Mutating a nanobody against a bacterial HD domain-containing protein

The target is a bacterial HD domain-containing protein: MATLEQAIAFAAKQHAGQVDKANAPYILHPLRVMLNVPNIEHKIIAVLHDVLEDTETSIEDLQALGFQPHIIEAIVALTKQKVSHEYKPLNGPYKTLWRVL

The starting nanobody, numbered sequentially along its chain: EVQLVESGGGLVQPGGSLRLSCAASGYTVSDVRNGWYRQAPGKGREFVAAISSSGRIKYADSVKGRFTISRDNSKNTVYLQMNSLRAEDTAVYYCAARASPFTRTYYWGQGTQVTVSS

Computed backbone of the complex, before any changes:
């Protein structure tokens, strides 16, 4: 079972060299979101929330690292919501996470 | 039908510059991750640069500071500006577009040759 440390390390590796609009290292964004959420599972989802959209990471990569299916499903759901042109707020257990993203 | 057409390759002396273009059709370049890859003779294809749908950019360490990826949404085109070219940059350069954020499936162009030689 993958750990928070493994999620942080993977996110840092995948986002390495990317910058935000202010030309700061992009990894600072998922780390900031991670620190603003309350529990370990939400922190894992937060730190990984952009890897599918912004890096070469696939669902198979996340599975191979040992992340549980419900964590991967949450990341997929967040990615689908971000790529949709229609606004749809998240409901259920990840509602608070969307607000800090 | 998705098509990617690279242009702008050629022969250049060390220290020179080239700008590669990737004209895309069948999709909108700002909706997906687009990238440049290269393949030198006898070697595997290697990552050069990418720009995500949200505008996040990544470079291979070997090209940082010399190459710049960009896109022009009005022309549906992705660019690679290559400055300070070196002999080791000699390769066929491929434009690639990621088919979805959930898989490693890519659409590929046919490639354009870049040769850096004195």
């Amino acid at each position: 079972m993958a750990t928070l440390e493994q999620a942080i390390a993977f996110a840092a590796k995948q986002h390495a060299g990317q910058v935000d609009k202010a030309n700061a290292p992009y990894i600072l964004h998922p780390l900031r979101v991670m620190l603003n959420v309350p529990n370990i599972e939400h922190k894992i989802i937060a730190v990984l929330h952009d890897v599918l959209e912004d890096t070469e990471t696939s669902i198979e990569d996340l599975q191979a690292l040992g992340f549980q299916p419900h964590i991967i499903e949450a990341i997929v759901a967040l990615t689908k919501q971000k790529v949709s042109h229609e606004y749809k707020p998240l409901n259920g257990p990840y509602k608070t996470l969307w607000r800090v993203l | 039908e998705v098509q990617l057409v690279e242009s702008g390759g050629g022969l250049v002396q060390p220290g020179g510059s080239l700008r590669l273009s990737c004209a895309a059709s069948g999709y909108t370049v700002s909706d997906v991750r687009n990238g440049w890859y290269r393949q030198a003779p006898g070697k595997g294809r290697e990552f050069v640069a990418a720009i995500s749908s949200s505008g996040r950019i990544k470079y291979a360490d070997s090209v940082k500071g010399r190459f710049t990826i960009s896109r022009d949404n009005s022309k549906n085109t992705v660019y690679l500006q290559m400055n300070s070219l070196r002999a080791e940059d000699t390769a066929v350069y491929y434009c690639a577009a990621r088919a979805s954020p959930f898989t490693r499936t890519y659409y590929w162009g046919q490639g354009t040759q870049v040769t850096v030689s004195s």

Every complex described here is a model, and every binding outcome is a prediction drawn from those models, not a measurement.

What does R56L do in the binder's CDR2, where arginine rests against the target's Y26 and D54? The modelled interface improves, and this variant becomes the incumbent. Leucine keeps both contacts and adds the target's Q18. The arginine had no salt bridge to lose, so the site probably rewards nonpolar packing more than charge.

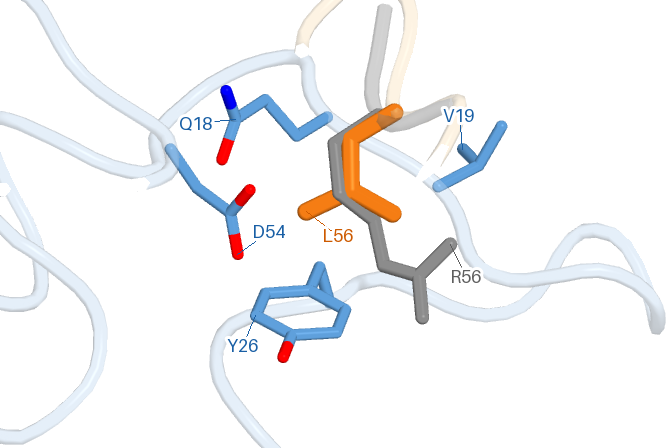
R56L beside target Q18, Y26 and D54, with the old side chain in gray, the new one in orange and target residues in blue. Throughout, dashed lines are the polar contacts of just the one model drawn; the text counts only contacts that most of the models share.

How does L56S+I57N compare, given that binder L56 lies against target Q18, Y26 and D54, while I57 only grazes G17, Q18 and V19? It is inferior by the score. N57 makes a backbone hydrogen bond with target V19, but S56 retains only Y26, and binder F102 loses its backbone bond to target I59. Reduced packing is a plausible cause, though the mutations are not tested separately.

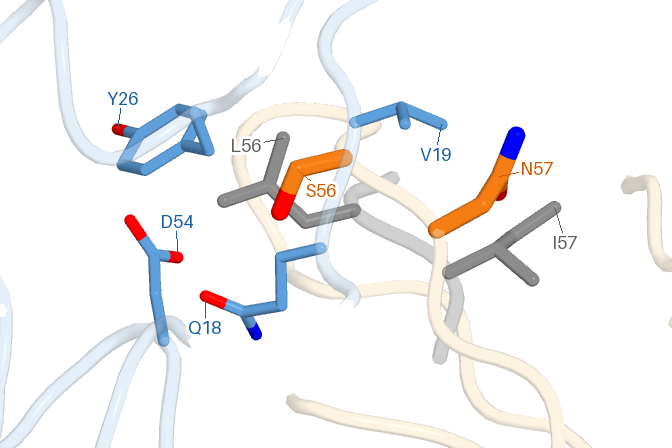
L56S+I57N with target Q18, V19, Y26 and D54.

What follows from R33H+S52N? In CDR1, R33 forms a salt bridge with target E56, and in CDR2, S52 hydrogen-bonds to target D54. The pair is expected to hurt greatly, and the model cannot place the binder reliably. Histidine may fail to replace the salt bridge, asparagine may crowd D54, or both.

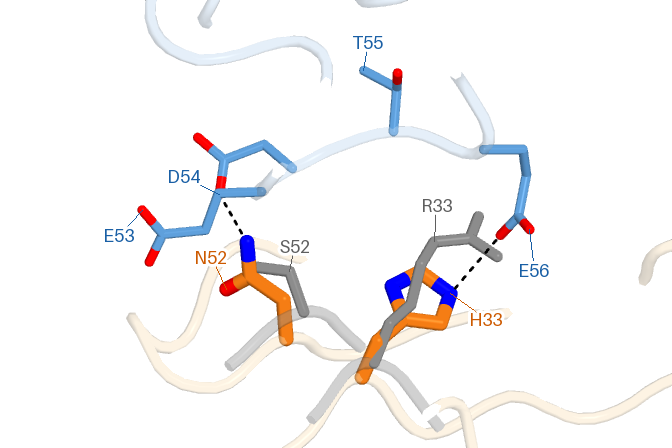
R33H+S52N with target E53, D54, T55 and E56.

Does D31N matter, at a CDR1 position with no lasting target contact? The score is essentially unchanged, and the incumbent stays. Asparagine finds no steady partner either, so the charge here seems unimportant.

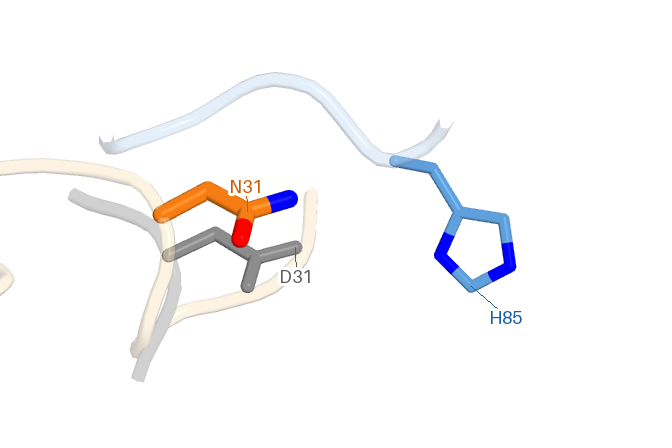
D31N with target H85.

What if L56D puts an acid where the binder's leucine meets target Q18, Y26 and D54? The modelled interface deteriorates sharply, leaving no dependable pose. A carboxylate would probably repel D54 while giving up leucine's nonpolar surface.

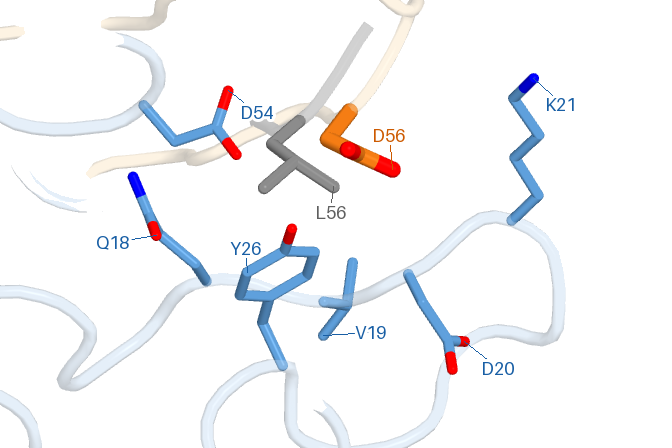
L56D with target Q18, V19, D20, K21, Y26 and D54.

How does S52R+P101T fare, replacing the serine bonded to target D54 and a CDR3 proline that sits against target T79? It is far inferior by the score, and the binder's placement becomes uncertain. Arginine may be too large for the serine's space, and losing proline may loosen the loop, but this variant cannot separate those effects.

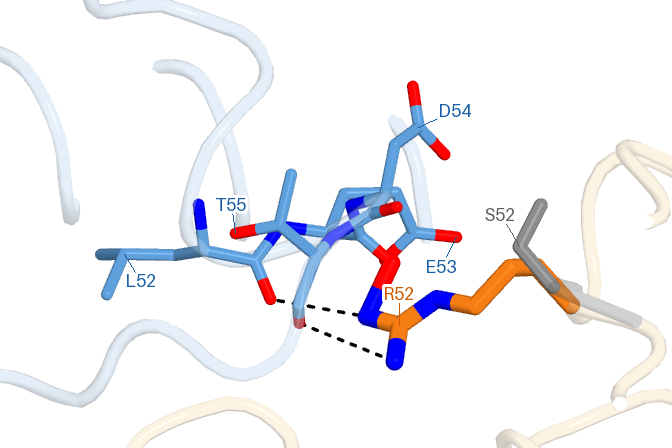
S52R with target L52, E53, D54 and T55.

What comes of R33Y+P101S, which changes the arginine paired with target E56 and the proline against target T79? The score is about level, so neither mutation is kept. Y33 lies along target D54, T55 and E56, S101 only brushes its neighbours, and binder K58 gains contact with target G17. Tyrosine's packing may offset the lost salt bridge and proline contact.

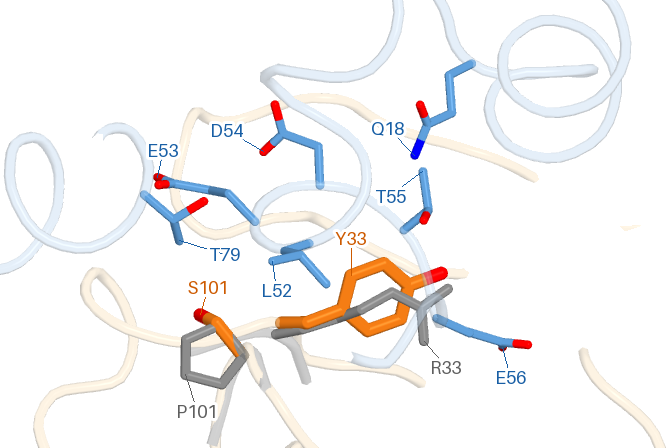
R33Y+P101S with target Q18, L52, E53, D54, T55, E56 and T79.

Where does S52L+I57G lead, when binder S52 bonds to target D54 and I57 skims target G17 to V19? It is expected to hurt badly, and no convincing pose emerges. Leucine cannot supply the hydroxyl's hydrogen bond, and glycine may also make CDR2 too flexible.

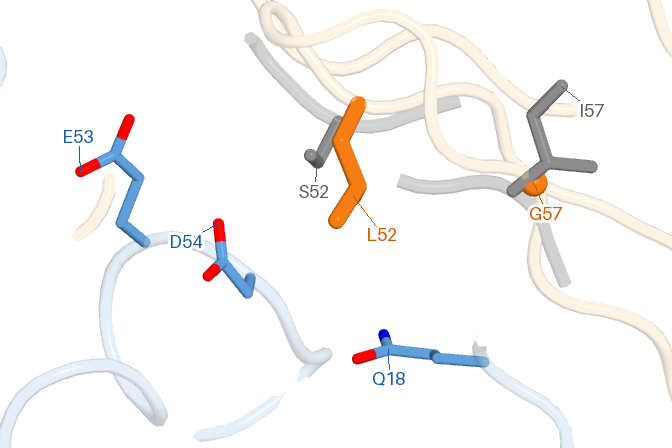
S52L+I57G with target Q18, E53 and D54.

What about L56R+K58R? Binder L56 covers target Q18, Y26 and D54, while K58 lightly touches K13, Q14, A16 and Q18. The modelled interface deteriorates severely, with no trustworthy placement. Restoring R56 undoes an earlier gain, but the starting design held a pose with that residue, so R58 or the pairing of arginines probably contributes.

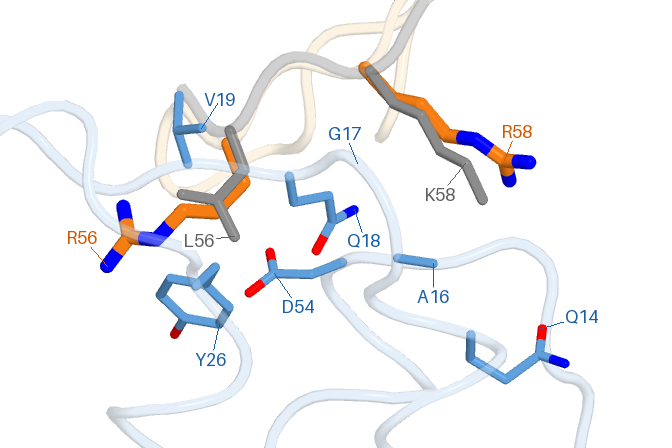
L56R+K58R with target Q14, A16, G17, Q18, V19, Y26 and D54.

What is the effect of S54R+A99L, where binder S54 hydrogen-bonds to target D54 and A99 in CDR3 has no stable contact? The pair is expected to help greatly and becomes the incumbent. R54 forms salt bridges with target D50 and D54, hydrogen-bonds to Y26 and leans on E53. Elsewhere, binder R33 and K58 gain bonds to the target backbone, while R98 and F102 each lose one. A long cation reaching into an acidic cluster is the likely explanation, although L99, still without a steady contact, could act indirectly.

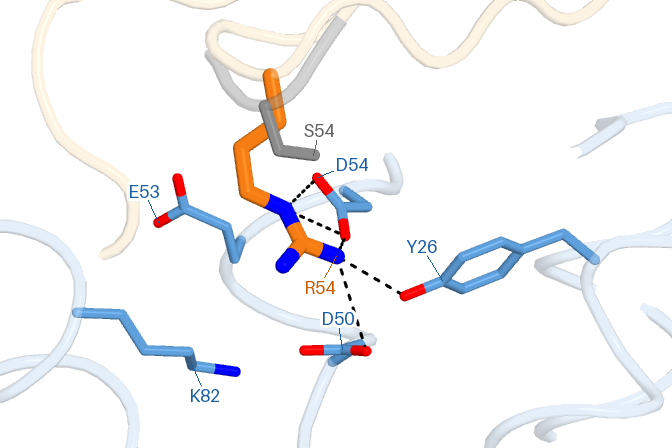
S54R with target Y26, D50, E53, D54 and K82.

How does L56R+F102Y perform? Besides the leucine against target Q18, Y26 and D54, it changes a CDR3 phenylalanine nestled among target L52, I59, V76, T79 and K80. By the score it is far inferior, and the pose is unresolved. Tyrosine's hydroxyl may suit this largely nonpolar pocket poorly, but the return to R56 confounds that reading.

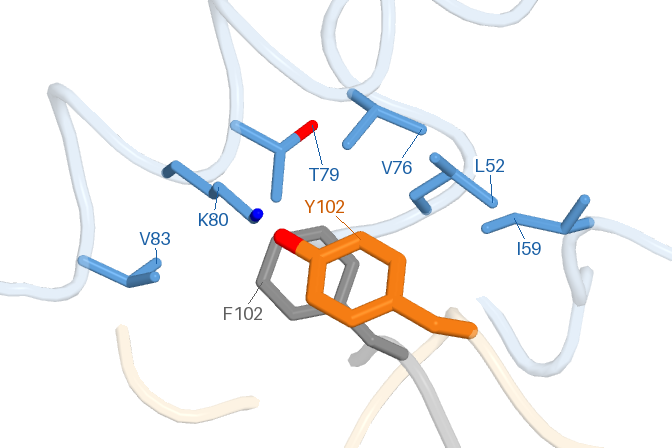
F102Y with target L52, I59, V76, T79, K80 and V83.

What happens with R54D+P101Q, when binder R54 bridges to target D50 and D54 and P101 touches target L52 and T79? The modelled interface deteriorates greatly. The binder's new aspartate sits near the like charges of target E53 and D54, and Q101 contacts E53 and T79. Binder R98 and Y106 gain hydrogen bonds to target E56, while R98 loses one to L52. Trading attraction for repulsion probably dominates.

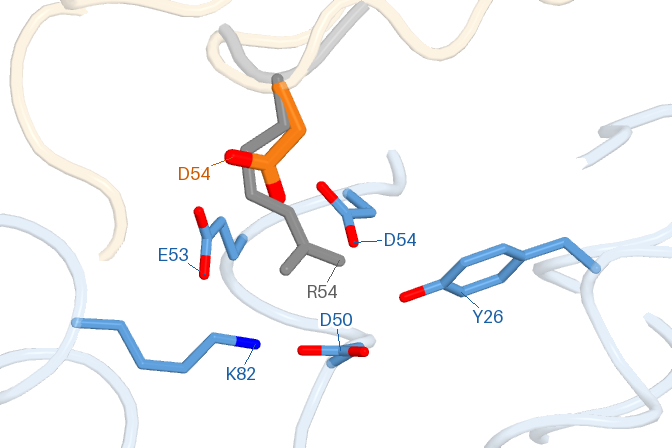
R54D with target Y26, D50, E53, D54 and K82.

What does S52R do alone, replacing the binder serine that fits against target D54 and bonds to it? It is expected to hurt severely, and the model finds no reliable pose. This mutation is therefore sufficient for a large predicted loss, despite the acid nearby. Together with the asparagine and leucine variants, it suggests a space that admits only a small side chain.

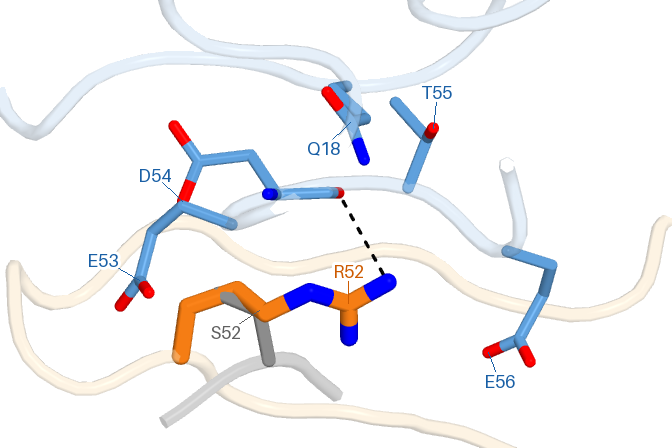
S52R with target Q18, E53, D54, T55 and E56.

How does L56M rank, with methionine taking the leucine's place against target Q18, Y26 and D54? It is inferior by the score. M56 touches the same residues, though the binder's framework Y37 loses its hydrogen bond to target E56. The local contacts do not explain the decline; leucine's branched shape may simply fit better.

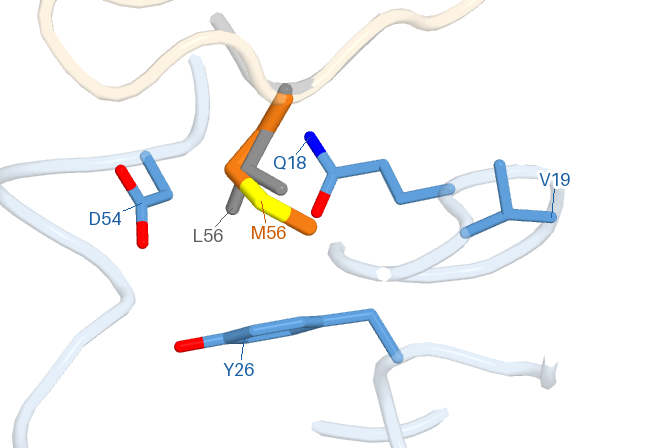
L56M with target Q18, V19, Y26 and D54.

What results from R54L+F102L, which alters the arginine paired with target D50 and D54 and the ring among target L52, I59, V76, T79 and K80? The modelled interface deteriorates by a wide margin. Binder L54 scarcely reaches target D54, and L102 keeps only T79 and K80, although P101 gains target E53. Lost salt bridges and an underfilled pocket probably both contribute.

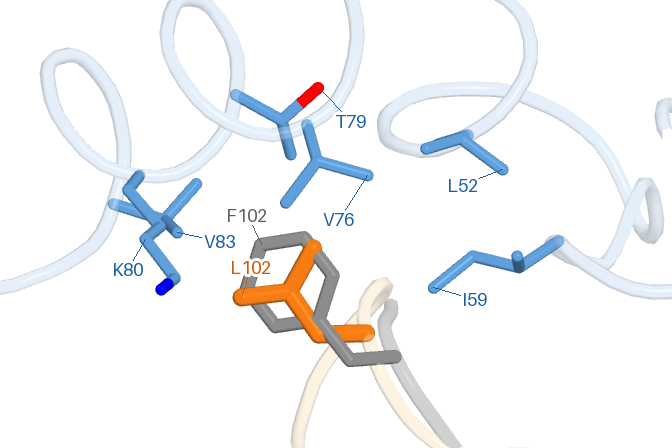
F102L with target L52, I59, V76, T79, K80 and V83.

What does R33Y+Y106R bring? Binder R33 salt-bridges to target E56, touches T55 and bonds to the D54 backbone, while Y106 in CDR3 hardly reaches E56. The pair is expected to help and becomes the incumbent. Y33 lies along target D54, T55 and E56, hydrogen-bonding to both the backbone and side chain of E56. R106 takes over the salt bridge, and binder Y37 adds packing against E56. The mutations seem complementary, preserving the charge pairing while adding an aromatic surface.

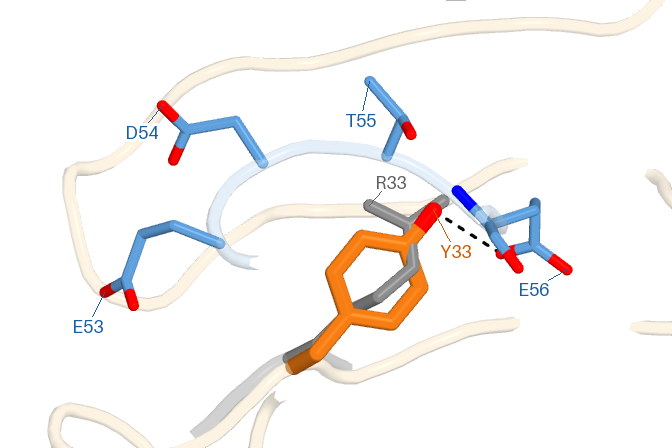
R33Y with target E53, D54, T55 and E56.

How does S53Y+R106Y turn out, given that binder S53 in CDR2 only skims target E53 and R106 pairs with target E56? It is far inferior by the score, so the incumbent stands. Y53 rests on E53 and makes a backbone bond to it, and binder K58, R98 and F102 gain contacts. However, Y106 hardly touches E56, and Y33 and Y37 lose part of their hold on that stretch. Leaving E56 without a salt bridge is a likely cause, though the bulk of Y53 may also shift the binder.

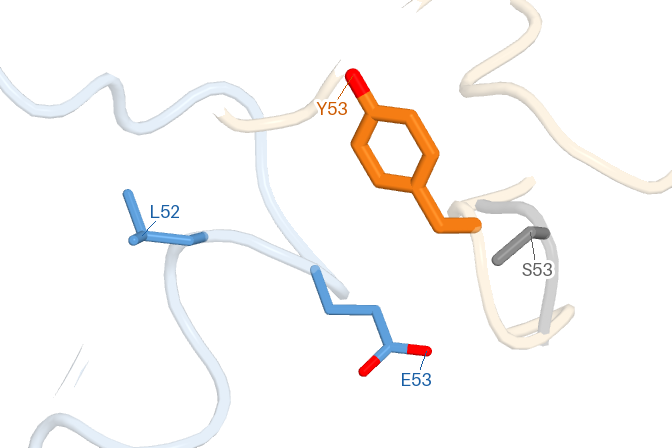
S53Y with target L52 and E53.

The best design carries R33Y+S54R+R56L+A99L+Y106R, is far superior to the start by the score and has a confidently modelled interface: EVQLVESGGGLVQPGGSLRLSCAASGYTVSDVYNGWYRQAPGKGREFVAAISSRGLIKYADSVKGRFTISRDNSKNTVYLQMNSLRAEDTAVYYCAARLSPFTRTRYWGQGTQVTVSS

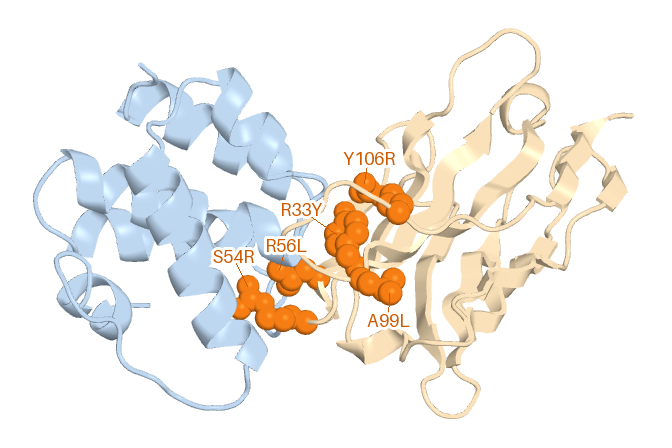
The whole final complex, with the target in pale blue, the binder in pale orange and the side chains that differ from the start as orange spheres.

The predictions favor a binder that meets the target's acidic stretch with precisely placed cations: arginine at binder position 54 for target D50 and D54, and arginine at 106 for target E56, supported by tyrosines at 33 and 37. They favor a small hydrogen-bonding serine at 52 and leucine at 56, against target Q18 and Y26. In CDR3, the preferred design keeps P101 against target L52 and T79, and F102 against I59, V76, T79 and K80, while binder K58 and R98 hold the target's backbone. The models argue against acids at binder positions 54 or 56, bulk at 52 and leaving target E56 without a charged partner. Replacing F102 also looks risky, although it is only tried alongside other mutations.